Student: The target is a Moritella thioredoxin: MNKDIFNVTDASFAQDVLESDVPVVVEFWAEWCEPCKLTGLNLVEAAGEYAGKIKVAKLDIGDNVSTQNKFDVRGVPTLMLFKKGKVEATSVGAMSKMKIFSFIDSAI
The starting binder is a nanobody: QVQLQESGGGLVQAGGSLRLSCAASGTIYSINGAGWYRQAPGKEREFVATITSSGSTKYADSVKGRFTISRDNAKNTVYLQMNSLKPEDTAVYYCAVQDSGGLNLFYWGQGTQVTVSS

Predicted structure:
Amino acid sequence: MNKDIFNVTDASFAQDVLESDVPVVVEFWAEWCEPCKLTGLNLVEAAGEYAGKIKVAKLDIGDNVSTQNKFDVRGVPTLMLFKKGKVEATSVGAMSKMKIFSFIDSAI
Amino acid sequence: QVQLQESGGGLVQAGGSLRLSCAASGTIYSINGAGWYRQAPGKEREFVATITSSGSTKYADSVKGRFTISRDNAKNTVYLQMNSLKPEDTAVYYCAVQDSGGLNLFYWGQGTQVTVSS
Repeated sequence: MNKDIFNVTDASFAQDVLESDVPVVVEFWAEWCEPCKLTGLNLVEAAGEYAGKIKVAKLDIGDNVSTQNKFDVRGVPTLMLFKKGKVEATSVGAMSKMKIFSFIDSAI
Repeated sequence: QVQLQESGGGLVQAGGSLRLSCAASGTIYSINGAGWYRQAPGKEREFVATITSSGSTKYADSVKGRFTISRDNAKNTVYLQMNSLKPEDTAVYYCAVQDSGGLNLFYWGQGTQVTVSS
């Protein structure tokens, strides 16, 4: 069951990400973004490896313009790790499983 | 600096057709992926159609069978053919284009108005 990755929207972002009591890794993605597919698959593995330590979410930048603008997302895929309501780390571009693990480890 | 120019919008009667174009110019390497979105007054921007670098397409359910996205890589241009238009299709249409360069940057067009009268 892929329940460890959930979709967030402009409406849910504050409650699901900013107010989360655990760190949240958010992938900013788009339907037209081919590299987002691989990064998303690697995030499924990260969600499993870090279960209980982080949450993993996805936000479609095409449908969620307010959040895209608020965090100045200009490239996809982009990973942002949110910790206590603040951006702790950002990485732009497709990411391998190892890079995602390193990104998470450096920020939690 | 990449600039996107949408064109082809306008006023059309229900049942009619329009073809939107989104031409990319400036320092773009090439179009990697692209999409069309729309925003009606007082509503959120919504997905309409997308085309990937490999040519795969996807459409919102509300436009399937009526709209076709395509691209002309030689002209760095993306198209949206809109057939059997309905008043509900009235919106500003925006293109989004990802540059194939190494920074994975995407750009939004300025929008073109489509108005469908009954």
Where do they meet?

Tutor: All structures and outcomes here are computed predictions, not assay results. Numbering is sequential along each chain, not by an antibody scheme. The site is mostly loops. Target Trp32 meets binder Tyr37, Thr50, Ala96, Gln98 and Phe106. The binder's CDR2 loop faces target Glu31 and Glu34, while CDR3 runs along target Arg74 to Val76. Each candidate edits the template, the best binder so far.

Student: Would p.Thr50Trp, p.Ser53His and p.Gln98Trp make the binder better?

Tutor: Probably not; it looks far worse, with no reliable pose. Binder Thr50 and Gln98 both lie against target Trp32, and Gln98 hydrogen-bonds to target Val76's backbone. Tryptophans may crowd that space, though no edit is isolated.

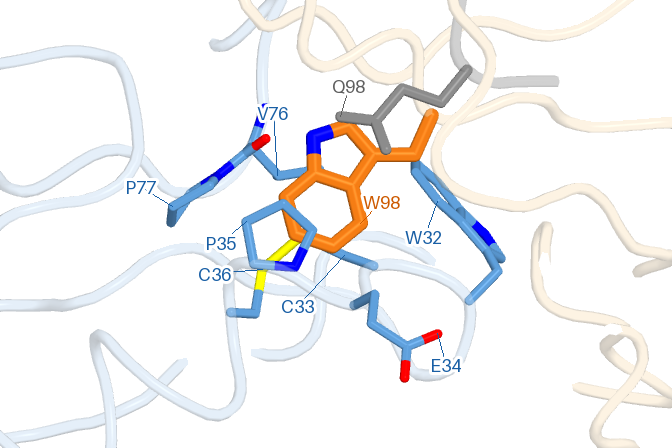
p.Gln98Trp overlaid on the template's pose near target Trp32 and Val76, with the old side chain gray, the new orange and the target blue. In every panel, a dashed line is a polar contact in that particular model; the text counts only contacts that most of the models share.

Student: Assess whether p.Gly33Pro damages binding.

Tutor: It does; predicted binding suffers badly, and the pose becomes uncertain. Binder Gly33, in CDR1, only grazes target Trp32, so perhaps the position needs glycine's small size or flexible backbone.

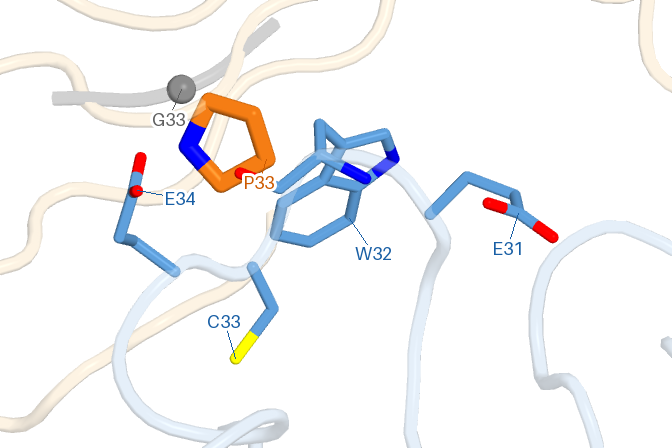
p.Gly33Pro overlaid on the template's pose near target Trp32.

Student: Should p.Ser53Lys with p.Gln98Ser and p.Phe106Pro be avoided?

Tutor: Yes, predicted binding drops steeply, leaving no dependable pose. Binder Phe106 nestles among target Trp32, Ile61, Gln68 and Arg74's neighbors, and bonds backbone to backbone with Arg74. Proline lacks both the aromatic ring and the amide hydrogen, though the other edits may also matter.

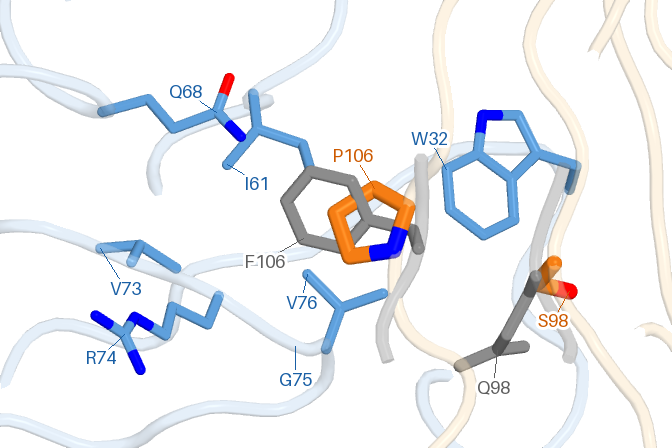
p.Phe106Pro and p.Gln98Ser near target Trp32, Ile61 and Arg74.

Student: Do p.Gly33Tyr, p.Gly35Ser and p.Ser53Gln make a weaker binder?

Tutor: Yes, a much weaker one in prediction, without a trustworthy pose. Both binder glycines skim target Trp32, so added side chains might take up room it needs.

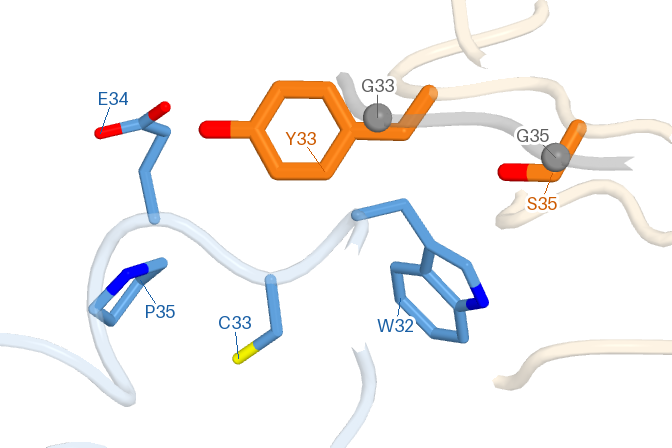
p.Gly33Tyr and p.Gly35Ser near target Trp32 and Glu34.

Student: How would you classify binding with p.Thr50Tyr and p.Phe106Gly?

Tutor: Greatly decreased, by prediction, and the placement is uncertain. Glycine strips away binder Phe106's ring, while tyrosine adds bulk beside target Glu31 and Trp32. Either could be responsible.

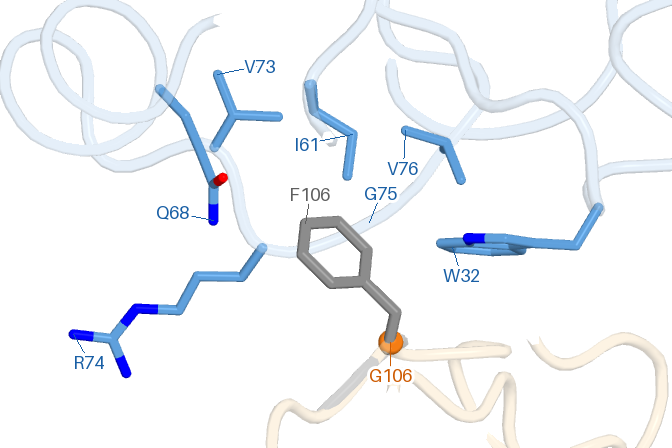
p.Phe106Gly overlaid on the template's pose near target Trp32, Ile61 and Val73.

Student: Would p.Ser53Gly improve the binder?

Tutor: Probably, yes; it looks better and becomes the template. Binder position 53 touches the target only lightly either way, but binder Ser54 gains a hydrogen bond from its backbone to target Glu34. Glycine may help this version of the loop settle.

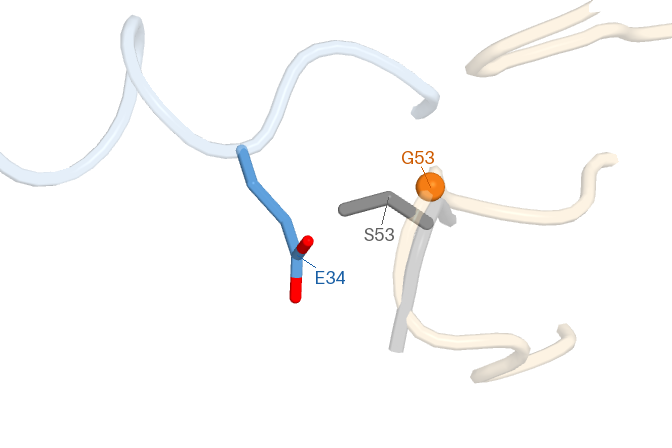
p.Ser53Gly near target Glu34.

Student: Assess whether p.Thr52Lys, p.Asn104Ser and p.Leu105Thr damage binding.

Tutor: They do; modelled binding suffers. Binder Lys52 still rests against target Trp32 and Glu34, without forming a salt bridge, and binder Ser104 keeps the backbone bond to target Val76. Binder Thr105 largely loses leucine's packing on target Arg74, a plausible cost.

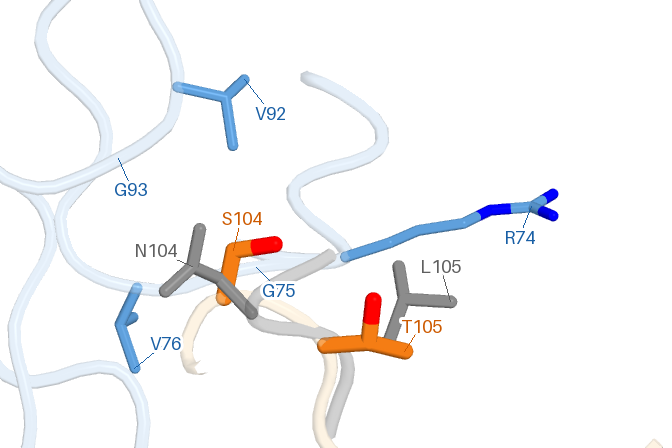
p.Asn104Ser and p.Leu105Thr near target Arg74 and Val76.

Student: Should p.Gly35Met with p.Ser54Asn and p.Lys58Glu be avoided?

Tutor: Yes, expected binding falls sharply, and no convincing pose emerges. Binder Lys58 forms a salt bridge with target Glu31, which glutamate would likely repel. Methionine might also crowd target Trp32, and asparagine might disturb binder Ser54's bonds to target Glu34.

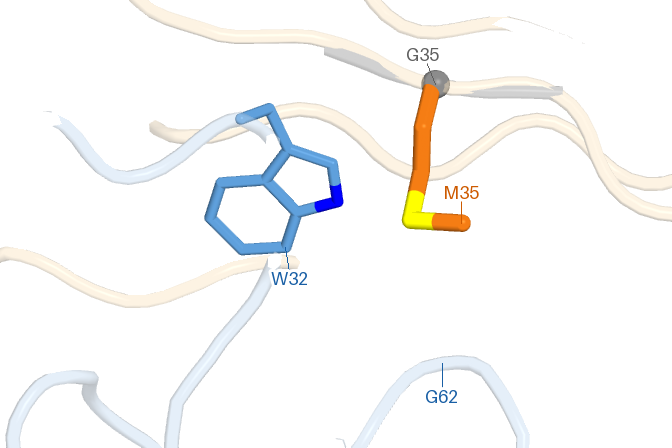
p.Gly35Met overlaid on the template's pose near target Trp32 and Gly62.

Student: Do p.Gly33Asn, p.Ile51Tyr and p.Thr52Arg weaken the binder?

Tutor: Yes, severely, the prediction says, with no settled pose. All enlarge residues bordering target Trp32. Binder Gly33 is replaced again, but the blame cannot be assigned.

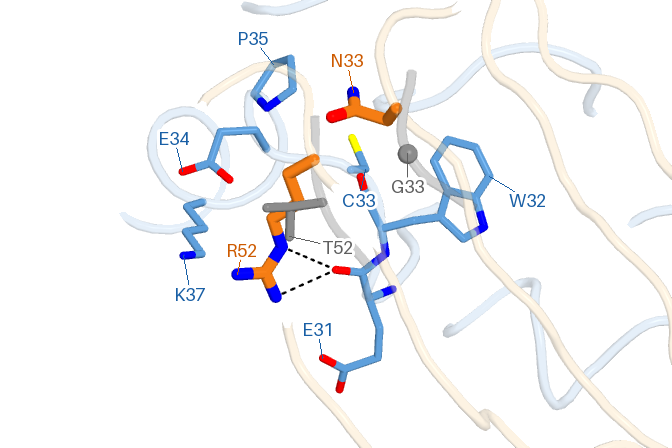
p.Thr52Arg and p.Gly33Asn near target Trp32 and Glu34.

Student: Classify the effect of p.Ile51Val with p.Phe106Trp.

Tutor: Predicted binding is greatly decreased, and the pose is unreliable. The valine is a modest change where the binder hardly meets the target, so I suspect that tryptophan overfills binder Phe106's niche.

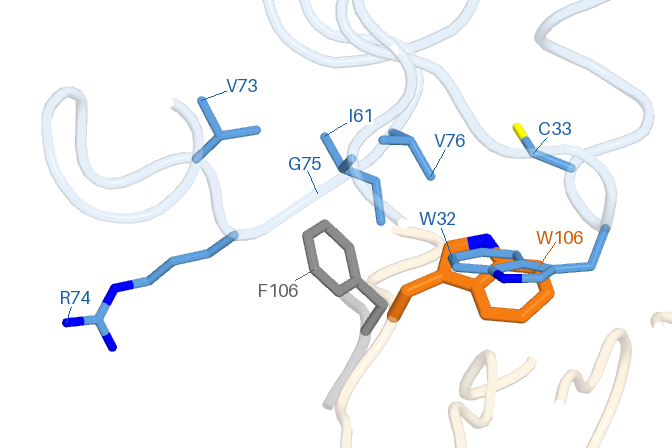
p.Phe106Trp overlaid on the template's pose near target Trp32, Ile61 and Val73.

Student: Would p.Thr52Tyr, p.Gly53Ser and p.Asn104Gly make it better?

Tutor: Probably, yes, and this becomes the template. Binder Tyr52 keeps threonine's packing on target Trp32 and Glu34 and adds a hydrogen bond to target Glu31's backbone. Binder Gly104 retains the bond to target Val76, which needs no side chain. Binder Ser54 loses its bonds to target Glu34, however, so the source of the gain is unclear.

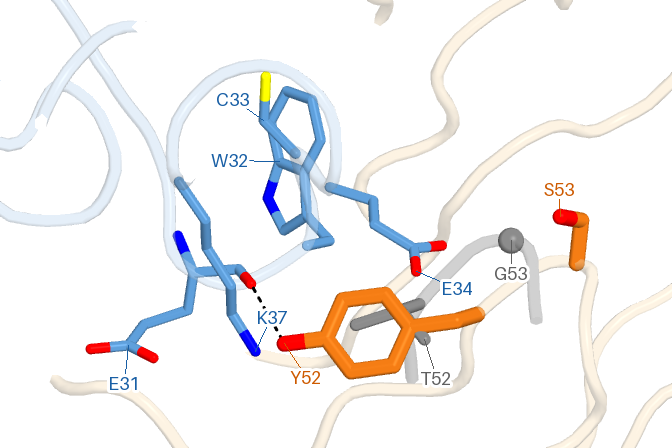
p.Thr52Tyr and p.Gly53Ser near target Glu31, Trp32 and Glu34.

Student: Assess whether p.Thr50Ala and p.Tyr52Val damage binding.

Tutor: They don't; predicted binding improves, and both join the template. Binder Ala50 reaches target Glu31 as well as Trp32. Binder Val52 gives up tyrosine's hydrogen bond but keeps its packing, and binder Ser53 and Ser54 now both hydrogen-bond to target Glu34. The smaller pair may let CDR2 sit closer.

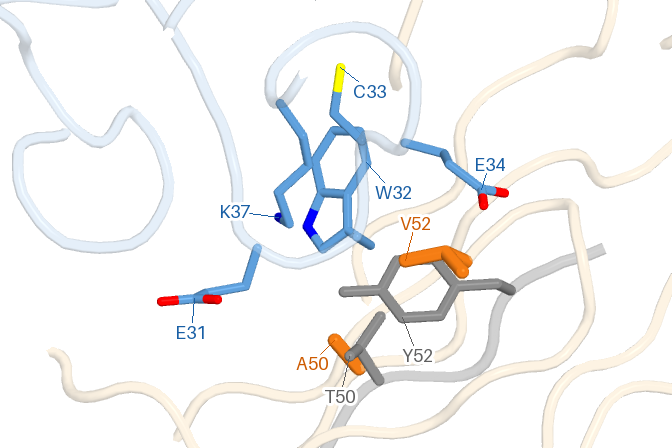
p.Tyr52Val and p.Thr50Ala near target Glu31, Trp32 and Glu34.

Student: Should p.Val52Glu with p.Phe106Trp be avoided?

Tutor: Yes, modelled binding plunges, with no credible pose. The glutamate would put negative charge beside target Glu34. Tryptophan at binder position 106 is again suspect, though it is never tried alone.

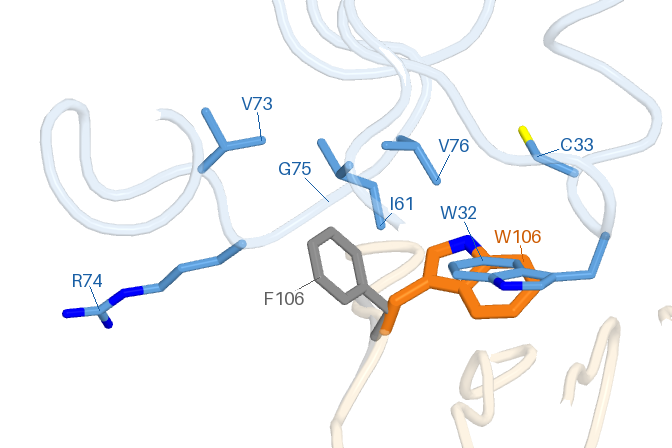
p.Phe106Trp overlaid on the template's pose near target Trp32, Arg74 and Val76.

Student: Do p.Ile51Leu and p.Ser53Thr make a weaker binder?

Tutor: Not weaker, just about equivalent in prediction, so the template stays. Binder Leu51 brushes target Trp32 as isoleucine does. Binder Thr53 loses serine's side-chain bond to target Glu34 but keeps the backbone one, suggesting that the former is dispensable.

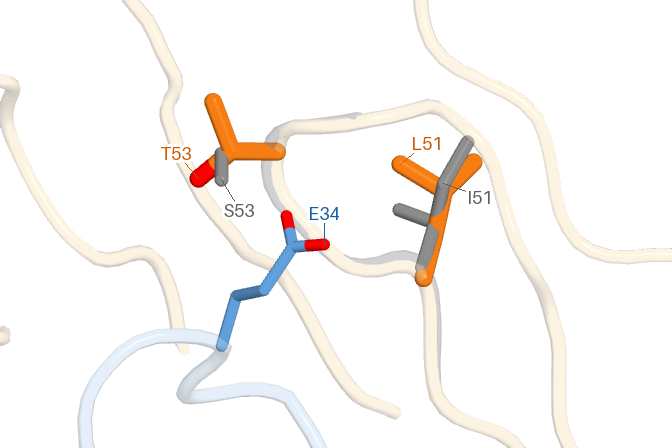
p.Ser53Thr and p.Ile51Leu, with target Glu34.

Student: Classify the effect of p.Ser53Tyr with p.Phe106Asp.

Tutor: Computed binding is sharply decreased. Binder Tyr53 trades hydrogen bonds to target Glu34 for packing. Binder Asp106 gains hydrogen bonds to target Trp32 and Val76 but loses touch with target Ile61, Gln68 and Val73. The bonds from binder Tyr37 and Gly104 to target Trp32 and Val76 also vanish. A charged group seems a poor substitute in this largely nonpolar niche.

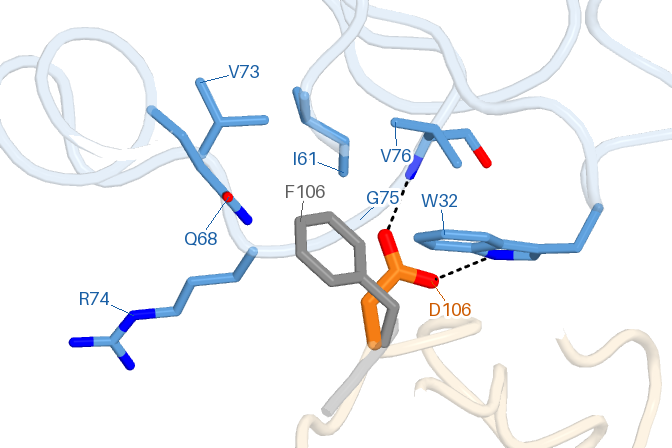
p.Phe106Asp near target Trp32, Ile61 and Val76.

Student: Would p.Gly33Leu and p.Ser53Lys make the binder better?

Tutor: Probably not; it looks much worse and cannot be placed reliably. Leucine may crowd target Trp32, and lysine removes the serine hydroxyl that bonds to target Glu34.

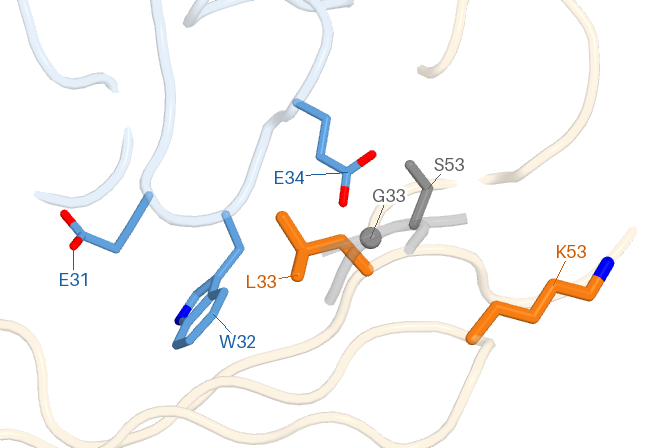
p.Gly33Leu and p.Ser53Lys near target Trp32 and Glu34.

Student: Assess whether p.Phe106Leu damages binding.

Tutor: It does; predicted binding suffers heavily. Binder Leu106 keeps the backbone bond to target Arg74 but no longer reaches target Gln68 or Val73, and binder Trp108 loses its contacts with target Ile61 and Gln68. This lone edit suggests that the ring's size and shape matter beyond hydrophobicity.

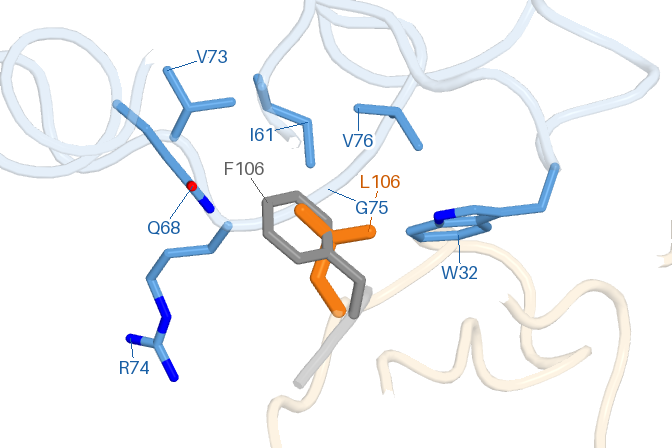
p.Phe106Leu near target Ile61, Gln68 and Val73.

Student: Which design is best overall?

Tutor: The one differing from the start by p.Thr50Ala, p.Thr52Val and p.Asn104Gly. It is predicted to bind far better, with a confidently modelled interface: QVQLQESGGGLVQAGGSLRLSCAASGTIYSINGAGWYRQAPGKEREFVAAIVSSGSTKYADSVKGRFTISRDNAKNTVYLQMNSLKPEDTAVYYCAVQDSGGLGLFYWGQGTQVTVSS

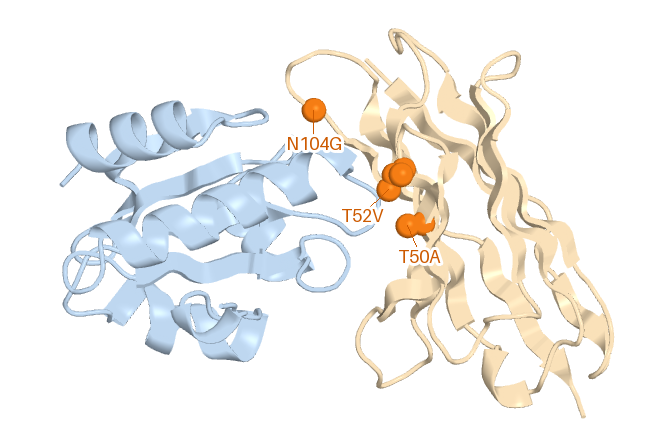
The final complex, with the target pale blue, the binder pale orange and side chains differing from the start as orange spheres.

Student: So what does this target want?

Tutor: The predictions favor phenylalanine at binder position 106, filling the niche by target Trp32, Ile61 and Val73, with CDR3's backbone bonded to target Arg74 and Val76. Around target Trp32, they favor keeping binder Tyr37, Gln98 and the glycines at 33 and 35, and pairing Ala50 with Val52. Target Glu34 suits small hydrogen-bonding residues at binder positions 53 and 54, while target Glu31 suits binder Lys58.

They argue against replacing binder Phe106 or Gly33, each costly in a lone edit. More tentatively, since those edits come in groups, they disfavor bulk at binder positions 35, 50 and 53, and acidic residues facing the target's glutamates.